Interviewer: The target is CXADR-like membrane protein isoform X4, from Lates: MRHFGRLIWIVIYGISTVSCQVKVEGFISDSVLLPCIYREGPLPDQFNVHWRDKDDKIVLDINNRVQDLTTQDQVFKGRVRSFPDEYKAGNFTVVLEQARQSDSGIYECHVPKVDFQRRVQLTVAGL

The starting nanobody, numbered sequentially like the target, is: EVQLVESGGGLVQAGGSLRLSCVASGIGSKLLYMAWYRQPPGNERDWVATILLEDLMYADSVKGRFTVSRDNAKNTLYLQMNSLEPEDTATYYCWDVLREIWGQGTLVTVSS

The predicted pose of the binder on its target:
Amino acid sequence: MRHFGRLIWIVIYGISTVSCQVKVEGFISDSVLLPCIYREGPLPDQFNVHWRDKDDKIVLDINNRVQDLTTQDQVFKGRVRSFPDEYKAGNFTVVLEQARQSDSGIYECHVPKVDFQRRVQLTVAGL
Amino acid sequence: EVQLVESGGGLVQAGGSLRLSCVASGIGSKLLYMAWYRQPPGNERDWVATILLEDLMYADSVKGRFTVSRDNAKNTLYLQMNSLEPEDTATYYCWDVLREIWGQGTLVTVSS
Repeated sequence: MRHFGRLIWIVIYGISTVSCQVKVEGFISDSVLLPCIYREGPLPDQFNVHWRDKDDKIVLDINNRVQDLTTQDQVFKGRVRSFPDEYKAGNFTVVLEQARQSDSGIYECHVPKVDFQRRVQLTVAGL
Repeated sequence: EVQLVESGGGLVQAGGSLRLSCVASGIGSKLLYMAWYRQPPGNERDWVATILLEDLMYADSVKGRFTVSRDNAKNTLYLQMNSLEPEDTATYYCWDVLREIWGQGTLVTVSS
């Protein structure tokens, strides 16, 4: 297996009709990228996005294009960035800061209104 | 240390074109998630364009006129701006999203 860069490498599988899984690797204490980009069609004026971790804990909810931190699981508080300027363009990517080995697992980004789902496999390696 | 340095701004007449560059130094890895923002005089920074892995995304106001690209061999991010309008007048900044580093900005002035 080959890395493309020292900090993060990604193997991307993108198709419009099947659940895609992206692999992300990071190191303890780094910020890691959890990509979720919707390009299959137009977004409605109102939509929600649900990010969940391997244990179905809430990483981030975006309710009607507004980030909702009140529902976020305690394990993620203060460590998750998203980019509201880009939601309208279909970019629901989050950055998970201060990565821990226990963060490793499969994350799911789900946009119910357009029946869109993206899975990201995160592996956090120690040094 | 990591630094981002923008260049290519200047004065151009409406309808003209400019190409902005953002050179990253001190980076030991590829530019995976980069964005262009602009700050019009007296206003807040507005998102312009993003390159995330292989995906390109644009604000509605620039779609079809601006193109973002990257040259990994030169650690350089580009913004090609065509069909410029006076409303595009702003200081343009590149932003390394993962490292949370802004460049110093480059001024673009579009005259009528």

Designer: All structures and binding outcomes here are predicted, with no affinity measurements behind them.

Interviewer: What happens with the binder edits Gly28Asp/Leu56Thr?

Designer: The variant outperforms the start in silico and becomes the best design so far. Neither position had a lasting contact before. Now Asp28 in CDR1 grazes target Leu7, and Thr56 in CDR2 grazes target Arg39, while binder Tyr37 loses its hydrogen bond to target Asp85. Such faint contacts don't explain the gain, and neither edit can be credited alone.

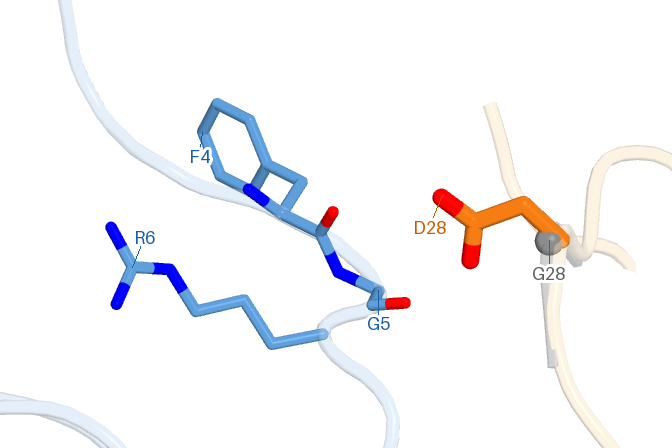
Gly28Asp near target Phe4, Gly5 and Arg6, with the old side chain gray, the new one orange and the target blue. In every panel, a dashed line is a polar contact in that particular model; only those that persist from model to model count as bonds in the text.

Interviewer: Building on that, what about Asp28His/Leu98Asn?

Designer: A large predicted loss, with no reliable binding arrangement. Asp28 only brushed the target, but Leu98 in CDR3 lay against target Ile8 and Val95. Putting a polar amide on that hydrophobic patch is the likelier cause, though the edits come together.

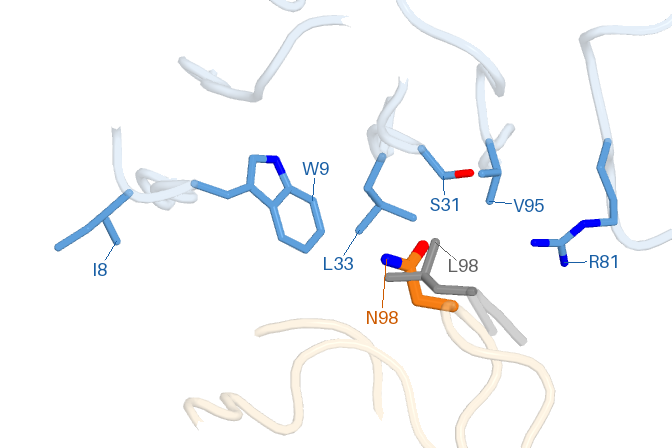
Leu98Asn with target Ile8, Leu33, Arg81 and Val95.

Interviewer: And Asp55Ser, in CDR2?

Designer: The modelled interface deteriorates sharply, and the nanobody docks differently. Asp55 rested against target Ile37 and formed a salt bridge with target Arg39. The shorter, neutral serine keeps neither contact, suggesting that the charge pair helps anchor the loop.

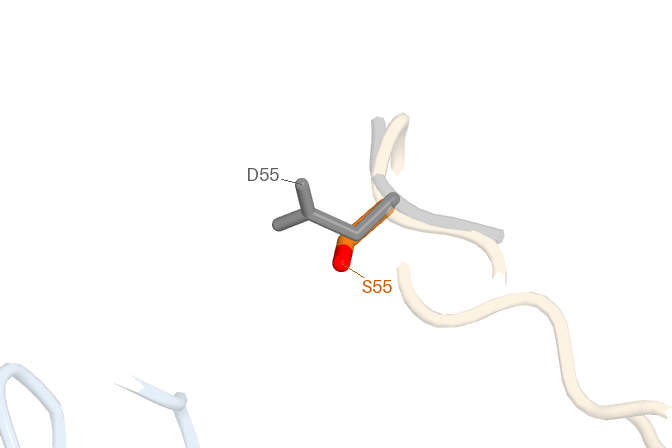
Asp55Ser, with the old binder overlaid on the new pose and no target residue near enough to draw.

Interviewer: How does Met57Gln fare in the same loop?

Designer: It underperforms badly in silico, and its placement becomes uncertain. Met57 nestled against target Ile37 and Asn91. Glutamine is similar in length but polar, so hydrophobic character probably matters here.

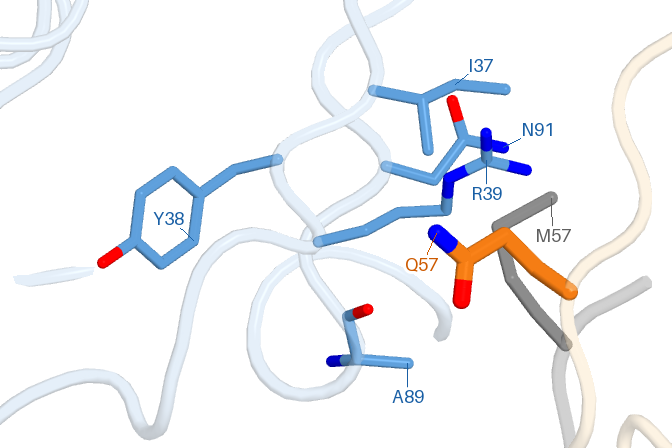
Met57Gln with target Ile37, Arg39, Ala89 and Asn91.

Interviewer: What of Thr50Ile/Leu53Ile, both in CDR2?

Designer: That is a large predicted loss. Ile50 still touches target Glu86 but lacks the hydroxyl that hydrogen-bonded to it, and Ile53 loses leucine's contact with target Pro35. The binder shifts, and its Tyr33 lets go of target Phe83 and Asn91. New hydrogen bonds elsewhere apparently don't compensate. Either the missing hydroxyl or the altered branching could be responsible.

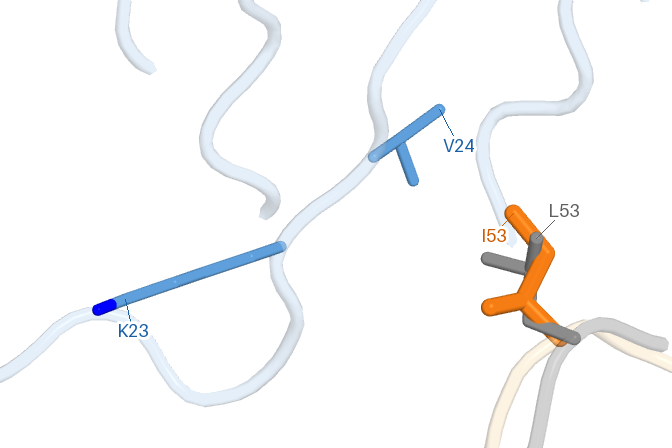
Leu53Ile near target Lys23 and Val24, with the old binder overlaid on the new pose.

Interviewer: What does Asp28Phe do in CDR1?

Designer: The prediction is essentially unchanged, so Asp28 stays. The light touch on target Leu7 disappears, and the ring finds no partner. Apparently this position doesn't need its charge.

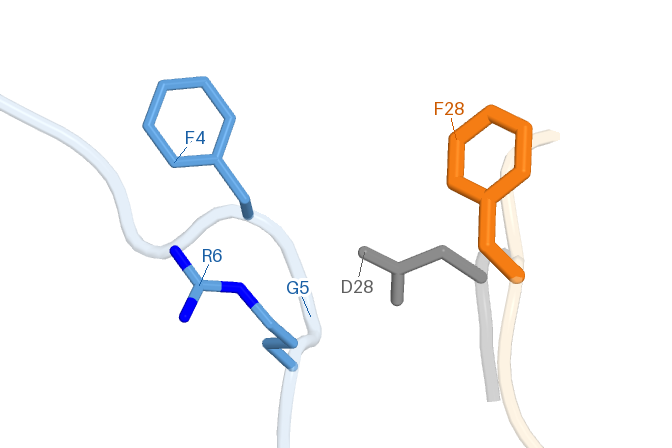
Asp28Phe near target Phe4, Gly5 and Arg6.

Interviewer: And next door, Ser29Ile?

Designer: It ties in silico with the best design so far. Ser29 skimmed target Leu7, whereas isoleucine settles against nothing, so its hydrophobic surface seems to go unused.

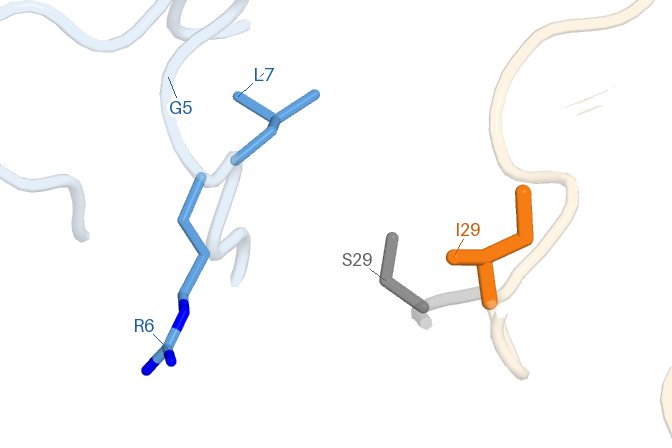
Ser29Ile near target Gly5, Arg6 and Leu7.

Interviewer: How about Ser29Thr/Leu52Met?

Designer: The modelled interface holds level, and neither edit is kept. Thr29 drops the faint contact with target Leu7. In CDR2, Met52 retains leucine's contacts with target Leu33, Ile37 and Thr93 and adds Pro35. This mostly nonpolar patch appears to accept either hydrophobic chain.

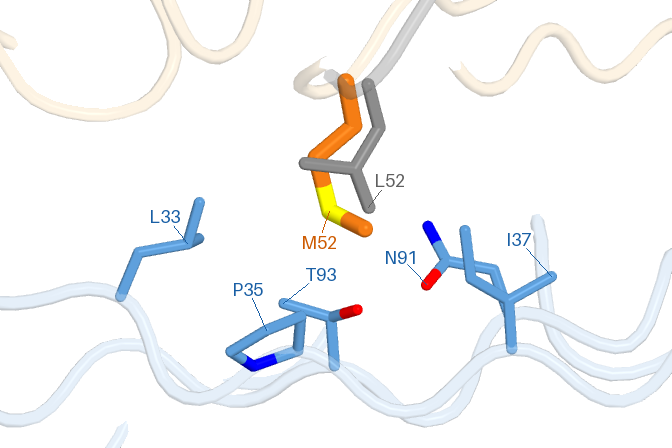
Leu52Met with target Leu33, Pro35, Ile37 and Thr93.

Interviewer: What comes of Glu100Lys in CDR3?

Designer: The modelled interface improves, making this the best design so far. Glu100 leaned on target Arg81 but sat near the like-charged target Glu97. Lysine keeps the Arg81 contact and forms a salt bridge with Glu97, while binder Tyr37 regains its bond to target Asp85. Turning that repulsion into attraction plausibly outweighs placing a positive charge beside Arg81.

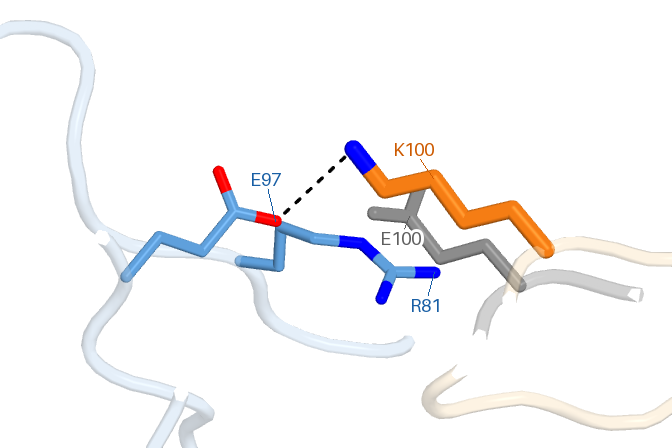
Glu100Lys with target Arg81 and Glu97.

Interviewer: With Lys100 in place, what about Met57Phe?

Designer: There is no clear predicted change, so methionine remains. Phenylalanine keeps the contacts with target Ile37, Ala89 and Asn91 and adds Arg39. Elsewhere, binder Tyr37 loses its bond to target Asp85, and binder Trp47 leaves target Ala89. Tolerating a ring but not glutamine fits a preference for hydrophobic side chains.

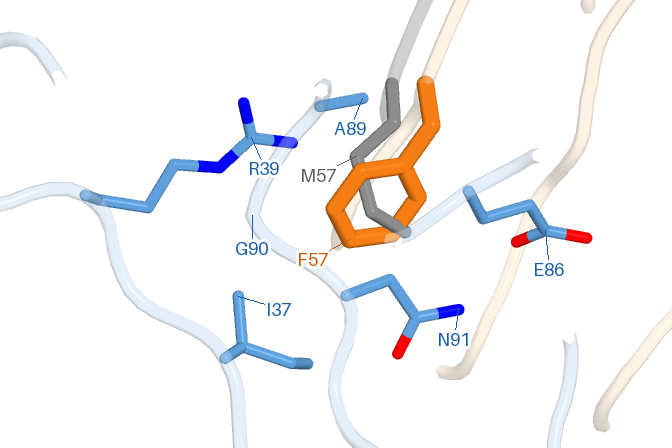
Met57Phe with target Ile37, Arg39, Ala89 and Asn91.

Interviewer: And Val97Met/Lys100Trp in CDR3?

Designer: The pair underperforms in silico. Met97 still meets target Phe83, but the backbone hydrogen bond that Val97 made to target Arg81 is gone. Trp100 lies against both target residues yet gives up the salt bridge with target Glu97. Either lost polar link could matter, despite extra contacts from binder Tyr33 and Trp47.

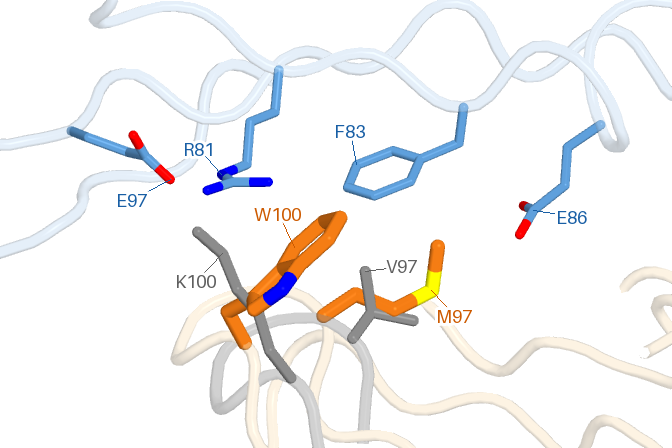
Val97Met/Lys100Trp with target Arg81, Phe83, Glu86 and Glu97.

Interviewer: How does Leu98Tyr do?

Designer: It brings a predicted loss. Leucine was touching target Val95, and tyrosine adds target Ile8 and Ser31, so the contacts alone don't explain it. Perhaps a bulky ring with a hydroxyl suits this patch less well than a compact aliphatic chain.

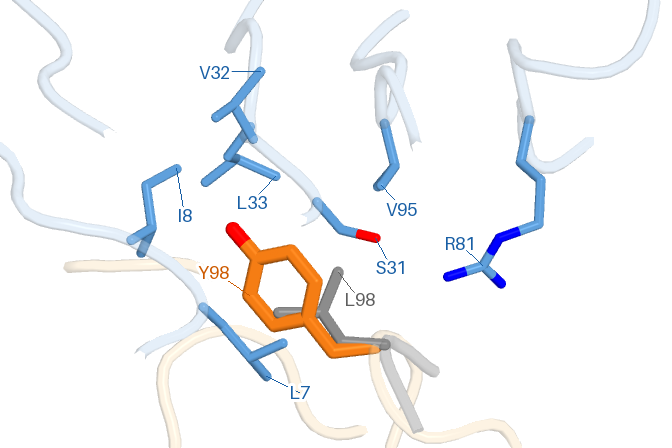
Leu98Tyr with target Ile8, Ser31 and Val95.

Interviewer: And Leu53Tyr, in CDR2?

Designer: It performs about equally in silico and isn't adopted. Both side chains cover target Leu33 and Pro35, so there seems to be room for a ring. Binder Trp47 gains a hydrogen bond to target Glu86, while binder Tyr37 loses its bond to target Asp85.

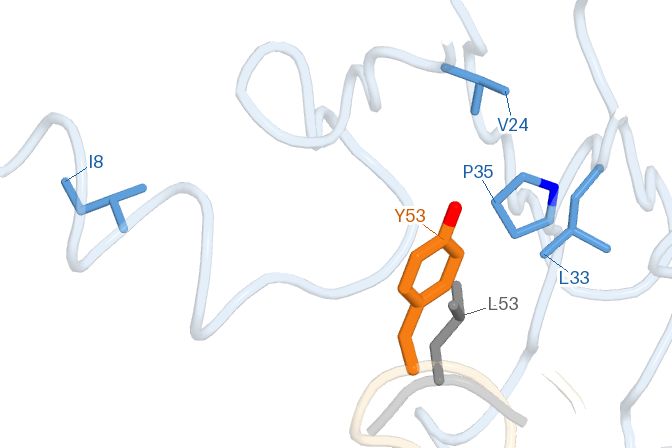
Leu53Tyr with target Leu33 and Pro35.

Interviewer: What happens with Leu32Pro in CDR1?

Designer: The prediction hardly moves, and leucine stays. Leu32 had no persistent partner, and proline merely grazes target Trp9. Binder Tyr37 again loses its bond to target Asp85, which therefore looks dispensable.

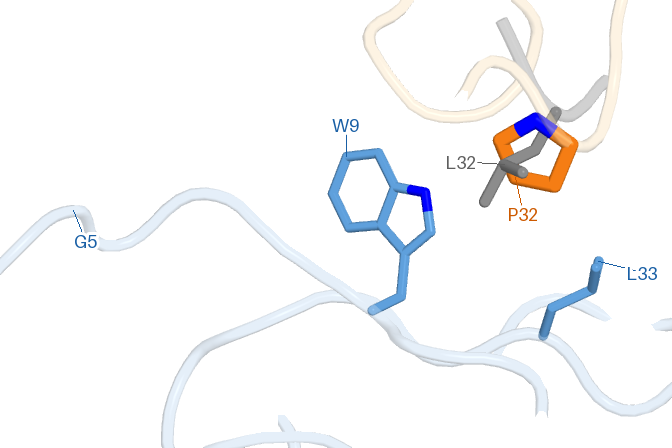
Leu32Pro near target Gly5, Trp9 and Leu33.

Interviewer: What about Ser29Phe/Met57Phe?

Designer: Neither a predicted gain nor a loss, so both are set aside. Phe29 reaches target Ile8 and Trp9, where serine made no contact, and Phe57 again adds target Arg39. Since Met57Phe alone is also neutral, the new CDR1 packing seems to contribute little.

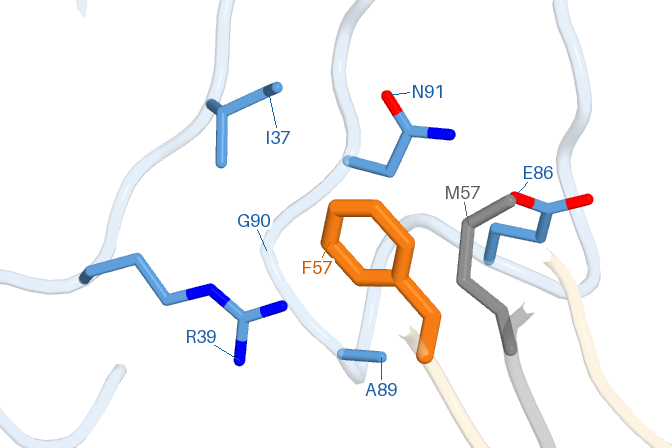
Met57Phe with target Ile37, Arg39, Ala89 and Asn91.

Interviewer: And Lys30Gly in CDR1?

Designer: The modelled interface is comparable, and the edit isn't carried forward. Neither residue holds on to the target, which may be why the side chain is expendable. Binder Leu32 and Leu53 pick up target Ile8 and Ile10, respectively, without evident benefit.

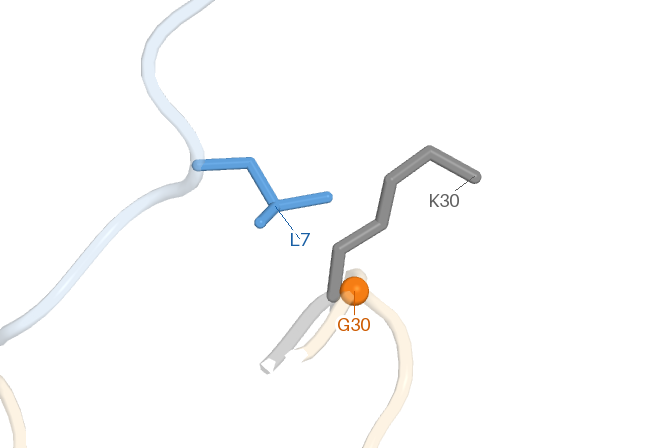
Lys30Gly near target Leu7.

Interviewer: Which design comes out best overall?

Designer: The one carrying Gly28Asp/Leu56Thr/Glu100Lys, a large predicted gain over the start, with a confidently modelled interface. Its sequence is: EVQLVESGGGLVQAGGSLRLSCVASGIDSKLLYMAWYRQPPGNERDWVATILLEDTMYADSVKGRFTVSRDNAKNTLYLQMNSLEPEDTATYYCWDVLRKIWGQGTLVTVSS

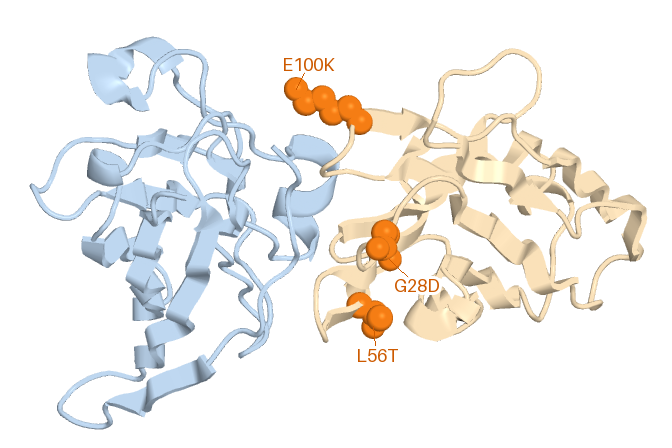
The final complex, with the target pale blue, the binder pale orange and side chains that differ from the start as orange spheres.

Interviewer: What does this target want from a binder?

Designer: The predictions favor hydrophobic packing with well-placed charges. In CDR2, keep Asp55 opposite target Arg39, and methionine or phenylalanine at binder position 57 against target Ile37. Leucine or methionine at 52, and leucine or tyrosine at 53, suit the patch around target Leu33 and Pro35. In CDR3, Leu98 suits target Val95, and Lys100 complements target Glu97.

Some contacts are never tested alone but look worth preserving: binder Tyr33 with target Leu33, Phe83 and Asn91; binder Trp47 and Thr50 with the target helix around Glu86; and the backbone of binder Val97 with target Arg81.

Binder positions 28 to 30 and 32 appear permissive. The predictions argue against removing the charge at 55, putting a polar amide at 57 or tyrosine at 98, and adding bulk simply to touch more of the target.